The binder covers a patch of β-strands and neighbouring loops on gliding motility lipoprotein GldH from Candidatus Ornithobacterium hominis. The strands present a mix of aromatic, aliphatic and charged side chains, and the loops carry several more charges. Structures are predicted here, and so is every verdict on binding; nothing is measured.

Target sequence: MRTKKLIFIIFVFCFFSCQSCEEKENFYKNSKNINSEWMLNDTVKFEFLGNQMRNQYNIFFILRNNNEYPYRNIYLLTKLKTPKGEEKIDTLEYQLAKASGEWLGDGMGAVKQNKLVYKSSIALRDSGDYQIQITHGMRDEKLKGIEGVSLLIDEIKNDK

Starting design, a 92-residue minibinder: MSERERRAQLRAFRRALRSYGVGRDEEATLRLVERAVSDPDERRRLKRYVRAFNADGGASLSPEEQVEFILLMKRNRVEGPGAVAADEVDAE

Backbone model:
Amino acid sequence: MRTKKLIFIIFVFCFFSCQSCEEKENFYKNSKNINSEWMLNDTVKFEFLGNQMRNQYNIFFILRNNNEYPYRNIYLLTKLKTPKGEEKIDTLEYQLAKASGEWLGDGMGAVKQNKLVYKSSIALRDSGDYQIQITHGMRDEKLKGIEGVSLLIDEIKNDK
Amino acid sequence: MSERERRAQLRAFRRALRSYGVGRDEEATLRLVERAVSDPDERRRLKRYVRAFNADGGASLSPEEQVEFILLMKRNRVEGPGAVAADEVDAE
């Protein structure tokens, strides 16, 4: 039947068009589970290799919170260590909820994902191991409600 | 580091320390540090940080000293008069 053949051709064309969509690939992505009990001395650590390319990168944290998280914000204490031993130390504050208490993070379930800007347009030009360390800066000895932290590094590409 | 990033870092640090009650009553805070911090070297450094915070909001402290200040308050469970929940600190 001609109608079946036309529907099949349209379906196959749409399928191929979807498969030709550009997939987003990260320079680096890794995740660490905290399982809702982030102790005051627990340090989350990420290690990644730099390269000598002239590219610039954006670095994000993906922070996953559940409904047990008791605050609208979070303080993060961070250290970026270069292969040459240089350290960049930051105190950061991020909002996780509106003043109303509504979570800002994305997700349909009990766990919300928050994409937080850590560094913008940074060079990773040294050969060797970079390390990023993260601890929470909240007053709690055991901070509840954080399921995990992911580190995401994206290469900045020129416009076409 | 850009000036905008430096200001954001200093603001976050100040808000974090205000959640411990730092900046409202220096003398009371120093007395609490004296009582709560048993290690002499940590106590001396923390008192210096409290004084710097009351002098210039900790702007003279390096990023390393700012983080150490928060960590020492946290590890020694120092809470000054007027400590508040972390998300209830007034904007400055």
């Amino acid at each position: 039947m001609r109608t079946k053949k036309l529907i099949f051709i349209i379906f196959v064309f749409c399928f191929f068009s979807c498969q030709s969509c550009e997939e987003k690939e990260n320079f680096y992505k890794n995740s660490k589970n905290i399982n809702s009990e982030w102790m005051l001395n627990d340090t989350v650590k990420f290690e990644f290799l730099g390269n000598q390319m002239r590219n610039q990168y954006n670095i994000f944290f993906i922070l996953r919170n559940n409904n047990e998280y008791p605050y609208r914000n979070i303080y993060l204490l961070t250290k970026l260590k270069t292969p040459k031993g240089e350290e960049k130390i930051d105190t950061l504050e991020y909002q996780l909820a509106k003043a109303s208490g509504e979570w800002l993070g994305d997700g349909m379930g009990a766990v919300k994902q928050n994409k937080l800007v850590y560094k913008s347009s940074i060079a990773l030009r040294d050969s060797g191991d970079y390390q990023i360390q993260i601890t929470h800066g909240m007053r709690d000895e055991k901070l509840k409600g954080i399921e995990g932290v992911s580190l995401l590094i994206d290469e900045i590409k020129n416009d076409k | 580091m850009s000036e905008r990033e430096r200001r954001a870092q200093l603001r976050a640090f100040r808000r974090a320390l205000r959640s411990y009650g730092v900046g409202r009553d220096e003398e009371a805070t120093l007395r609490l540090v004296e009582r709560a911090v048993s290690d002499p070297d940590e106590r001396r450094r923390l008192k210096r940080y409290v004084r710097a915070f009351n002098a210039d909001g900790g702007a003279s402290l390096s990023p390393e000293e700012q983080v150490e200040f928060i960590l020492l308050m946290k590890r020694n469970r120092v809470e000054g008069p007027g400590a508040v929940a972390a998300d209830e600190v007034d904007a400055e």

At the start, the binder's first helix lies over target Y75 and the strand from D90 to E93, and its fourth helix covers target L77 and I89. Its C-terminal loop runs past target Y71, R72, M138 and R139. This is the initial working design, and each trial is compared with the working design of the moment. Mutations always refer to the binder.

## Trial 1

With F13Y/E79R, predicted binding is much weaker. F13, in the first helix, rests against target T91, and E79, in the C-terminal loop, forms a salt bridge with target R139. The variant cannot be placed reliably, so its contacts are unknown. An arginine facing R139 could be repelled, and the tyrosine hydroxyl may lack a partner, but the two effects cannot be separated.

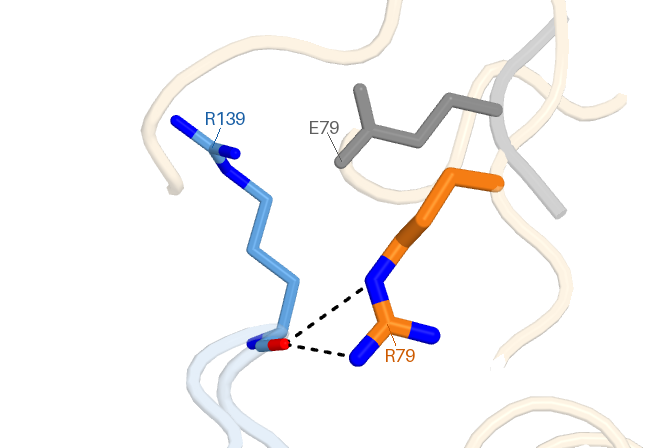
E79R beside target R139, with the old side chain in gray, the new one in orange and target residues in blue. Here and below, any dashes link polar atoms that lie close in one sampled model; the discussion ignores those that don't recur across predictions.

## Trial 2

Predicted affinity falls sharply with E64V/E79Q. E64, in the fourth helix, lies against target I89. Valine is shorter and less suited to a helix, while glutamine at 79 removes the charge that pairs with R139. No dependable complex emerges to show which matters.

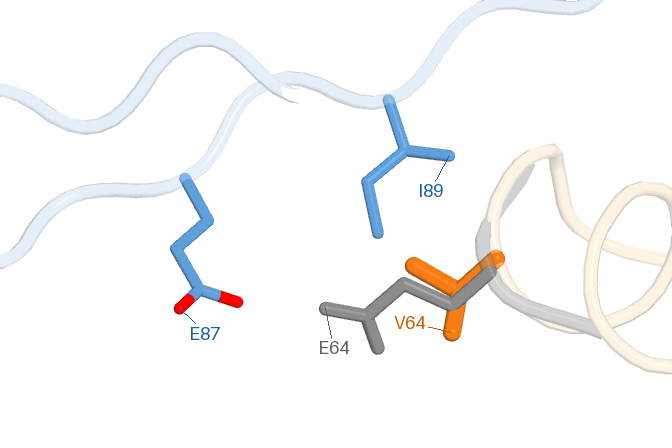
E64V with target E87 and I89.

## Trial 3

E64F/K74T is expected to hurt badly. K74 reaches from the fourth helix to touch target L40 and hydrogen-bond with H136, including its backbone. Threonine is probably too short to do this, and phenylalanine adds bulk beside I89. Both explanations are tentative, since the binder's position is again uncertain.

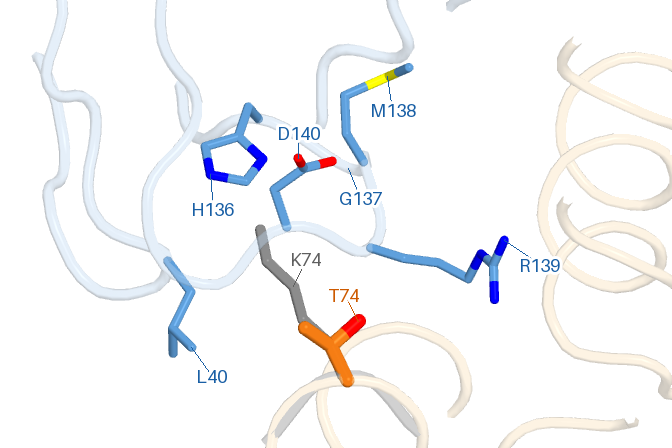
K74T, with the variant laid onto the earlier design's pose, near target L40 and H136 through D140.

## Trial 4

For Q9H/A83S, predicted binding is weaker. In the first helix, Q9 touches target D90; histidine keeps that contact, adds a hydrogen bond to D90 and reaches L92. Loop position 83 only grazes target R139 as either alanine or serine. The apparent gains do not explain the decline.

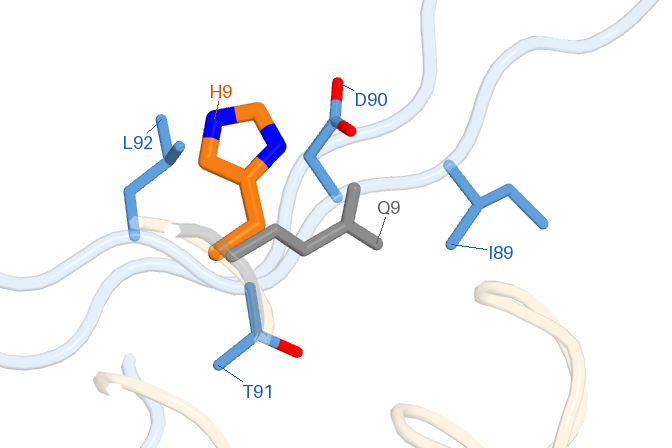
Q9H along target I89, D90, T91 and L92.

## Trial 5

V67L/V84P brings a large fall in predicted affinity. Leucine at 67, in the fourth helix, meets target L77 and I89 as valine does, and proline at 84 retains the backbone hydrogen bond to R139. Elsewhere, binder Y20 gains a hydrogen bond to the M138 backbone, but binder A12, L71 and A86 lose touch with target E93, L77 and M138, respectively. Proline may constrain the loop awkwardly, though this pair does not isolate it.

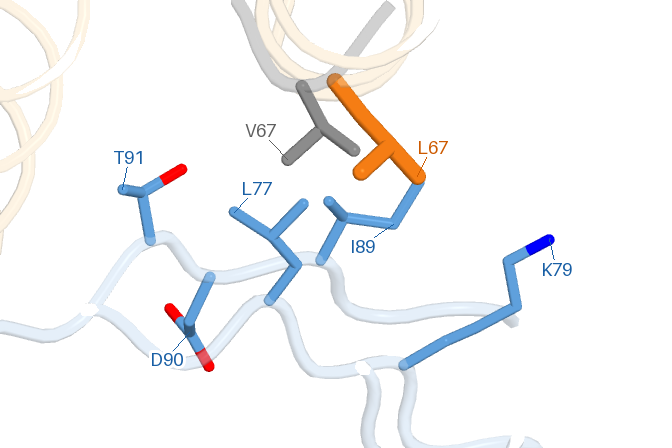
V67L among target L77, K79, I89, D90 and T91.

## Trial 6

Predicted binding is far weaker with F13W/A85S, and the model settles on no reliable arrangement. Loop residue A85 only brushes target R139, whereas F13 sits directly on T91. Both larger rings tried at 13 accompany steep declines, which suggests limited room, although each comes with a second mutation.

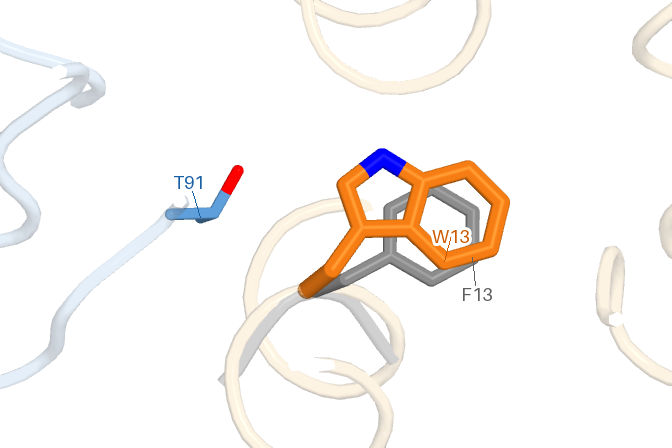
F13W beside target T91.

## Trial 7

Y20E/A85G is expected to hurt considerably. Glutamate at 20, in the first helix, still touches target R139 but forms no salt bridge, and position 85 stays marginal. Binder K74 gains a hydrogen bond to the M138 backbone, while S19 loses its backbone hydrogen bond to R139, and A12 and A86 slip off target E93 and M138. The tyrosine's broad face may suit this target loop better than a charge does, and glycine may also loosen the binder's tail.

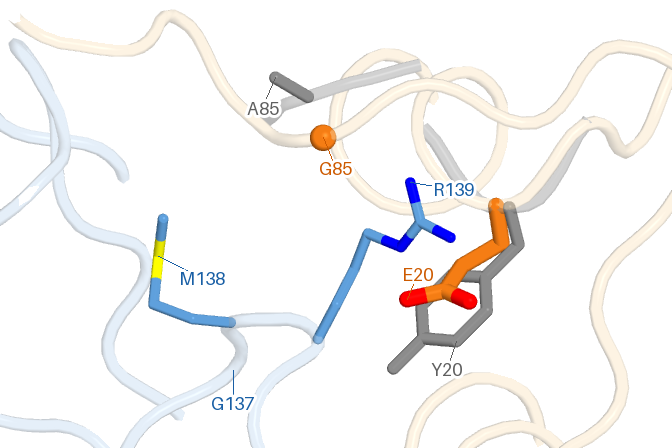
Y20E and A85G near target G137, M138 and R139.

## Trial 8

With R15W/E88D, predicted affinity falls steeply. R15, in the first helix, lies against target Y75 and forms a salt bridge with E93, while binder E88 in the tail has no lasting target contact. Tryptophan is bulky and a poor partner for a carboxylate, making it the likelier cause, but the complex is too uncertain to confirm this.

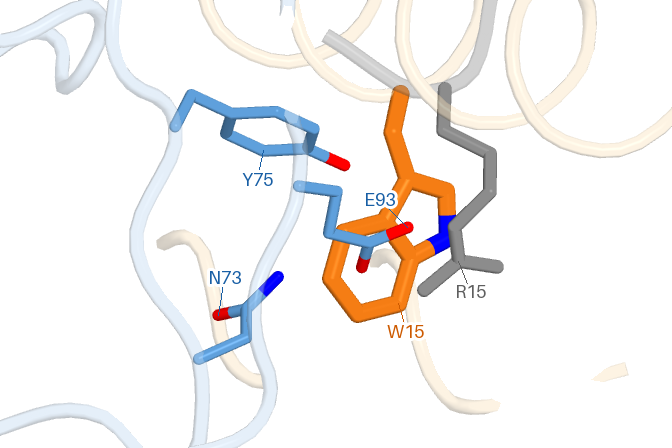
R15W with target N73, Y75 and E93.

## Trial 9

Predicted binding is stronger with A16V/G82Y. Valine, in the first helix, keeps alanine's contact with target Y75 and offers the ring more nonpolar surface. Binder A86 now reaches Y75 too. Loop position 82 makes no persistent target contact before or after, so any contribution from tyrosine is presumably indirect. A snugger fit around Y75 is plausible, but the credit belongs to the pair, and both mutations enter the working design.

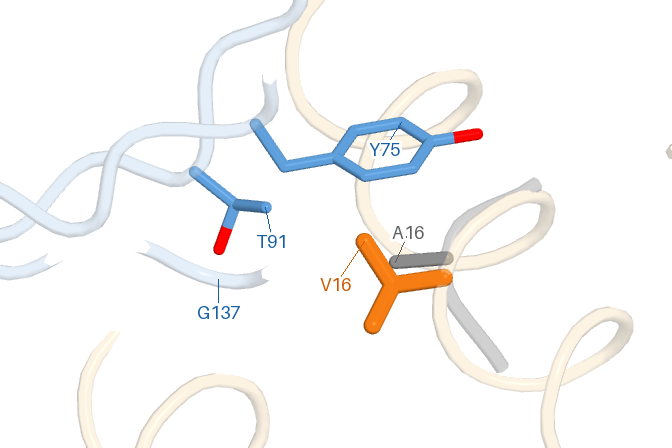
A16V near target Y75, T91 and G137.

## Trial 10

E64D/L71A makes predicted binding much weaker. Aspartate still touches target I89, but alanine at 71, in the fourth helix, no longer reaches L77. A new hydrogen bond from binder K74 to the target L40 backbone does not rescue the result. Less nonpolar cover over L77 may contribute, as may aspartate's poorer fit to a helix.

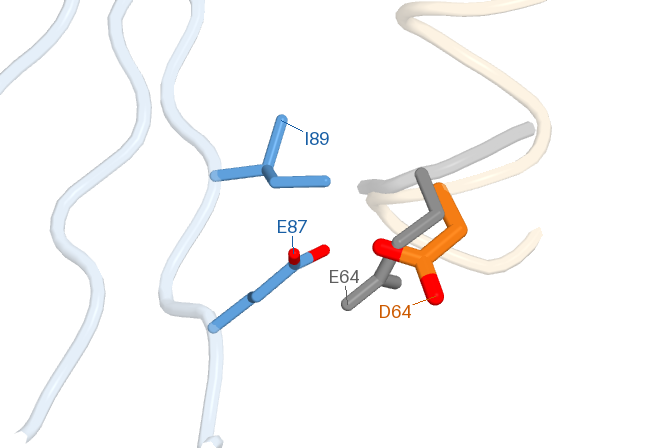
E64D with target E87 and I89.

## Trial 11

Predicted affinity drops a long way with Q9M/A86L. Methionine touches target D90 and also T91. In the working design, loop residue A86 sits against target Y75 and M138, with backbone hydrogen bonds to N73 and Y75. Leucine keeps the nonpolar contacts but loses those bonds. Binder R15, K74 and D87 also lose packing against target E93, L40 and Y71, respectively. The larger side chain may prop the tail away from the strand, though methionine could share the blame.

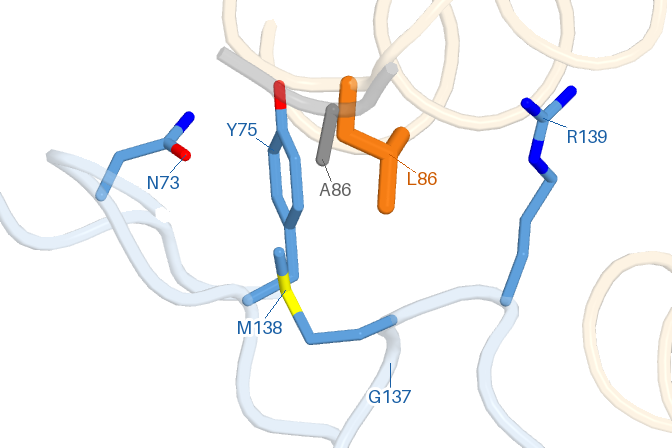
A86L among target N73, Y75, G137, M138 and R139.

## Trial 12

R15N/L71M leaves predicted binding about the same. Asparagine still touches target Y75 and replaces the salt bridge to E93 with a hydrogen bond, while methionine takes over leucine's contact with L77. Each apparently preserves enough of the old role, so a positive charge at 15 seems dispensable in this pairing. Neither mutation is kept.

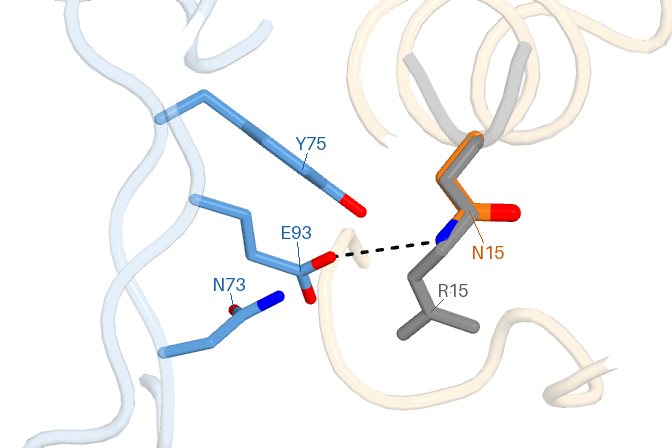
R15N with target N73, Y75 and E93.

## Trial 13

Q9K/R77D is expected to hurt. Lysine forms a salt bridge with target D90 and touches L92, but also comes close to the like charge of target K119. Binder R77, which in this working design only skims target R139, D140 and E141, becomes an aspartate with no sustained contact. Repulsion from K119 may offset the new bridge, and an acid may be unwelcome near D140 and E141.

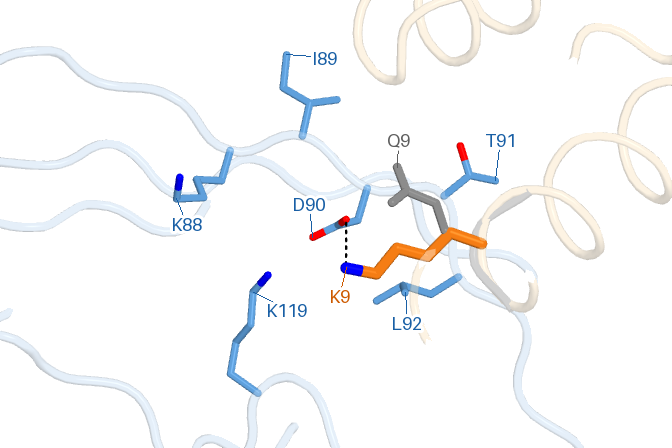
Q9K beside target K88 through L92 and K119.

## Trial 14

With M1E/E79F, predicted affinity rises. The N-terminal methionine scarcely meets target K88, whereas glutamate lies against it and forms a salt bridge. Phenylalanine at 79 gives up the salt bridge to R139 and rests against that arginine instead, a common arrangement for an aromatic ring. Binder A83 also closes onto R139, and Y20 gains a hydrogen bond to the target G137 backbone.

Either mutation could drive the gain, and both join the working design. Losing the acid at 79 is therefore unlikely to explain trials 1 and 2 by itself.

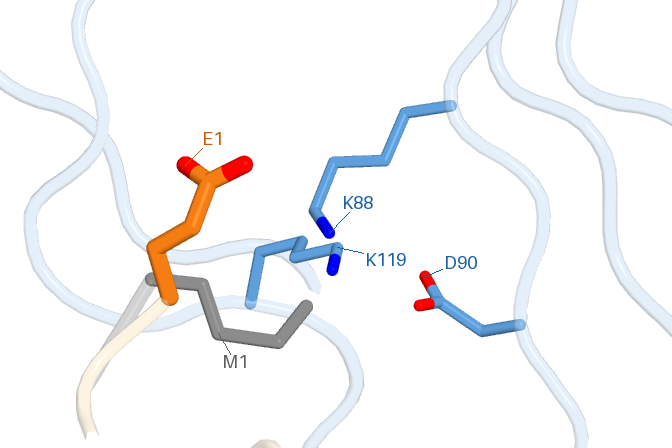
M1E near target K88, D90 and K119.

## Trial 15

Q9N/V67L gives stronger predicted binding, and both mutations are kept. In the working design, Q9 touches and hydrogen-bonds with target D90; the shorter asparagine does the same and adds a hydrogen bond to the T91 backbone. V67 by now touches only I89, while leucine spans both L77 and I89. Binder P63 gains contact with I89 as L71 loses L77.

Both changes plausibly tighten the fit along the strands. Because V67L also appears in trial 5, the decline there more likely reflects V84P or the different background.

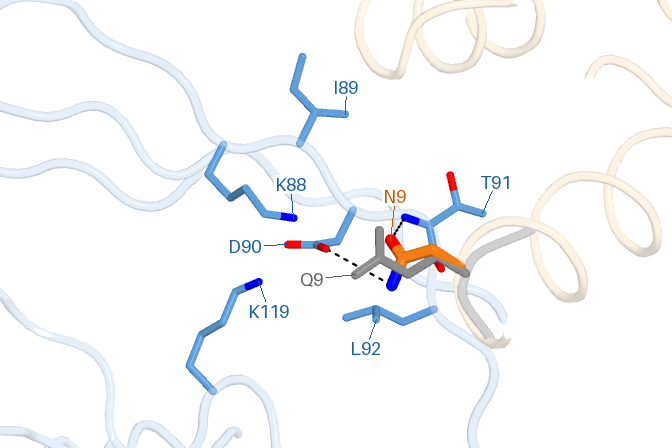
Q9N beside target K88 through L92 and K119.

## The resulting design

The best design overall comes from trial 15 and carries M1E/Q9N/A16V/V67L/E79F/G82Y. Its predicted binding is much stronger than that of the starting design, and its interface is modelled with confidence.

Final sequence: ESERERRANLRAFRRVLRSYGVGRDEEATLRLVERAVSDPDERRRLKRYVRAFNADGGASLSPEEQLEFILLMKRNRVFGPYAVAADEVDAE

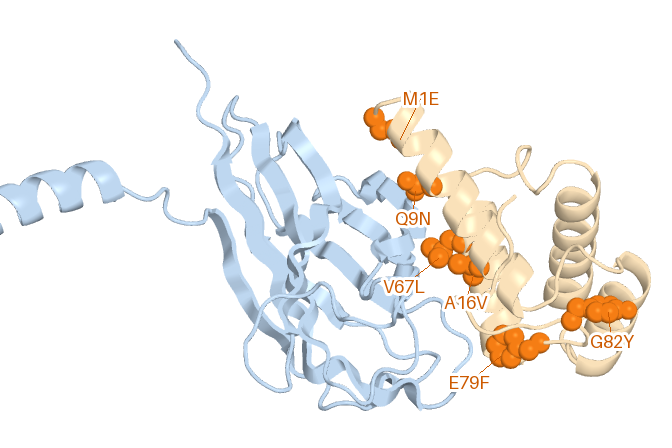
The final complex, with the target in pale blue, the binder in pale orange and side chains that differ from the start as orange spheres.

## What the predictions favor

Along the target's strands, the predictions favor closely fitted nonpolar side chains: binder F13 on T91, V16 on Y75, and L67 across L77 and I89, supported by I70. Polar groups complete this face. Binder position 9 suits a short, neutral hydrogen-bonding residue for D90 and the T91 backbone, position 1 an acid for K88, and position 15 a hydrogen-bond donor for E93.

At the target's loops, the favored design sets binder Y20 and F79 against R139 and extends K74 to the L40 and H136 backbones. Binder R77 and D87 pair with target E141 and R72, and a small A86 lets the tail hydrogen-bond with N73 and Y75.

The predictions argue against larger rings at 13, bulk at 15 or 86, an acid at 20 or 77, lysine at 9 and proline at 84. They also discourage replacing E64 or cutting back the side chains at 71 and 74. Every trial changes two residues, so these preferences remain inferences about individual positions.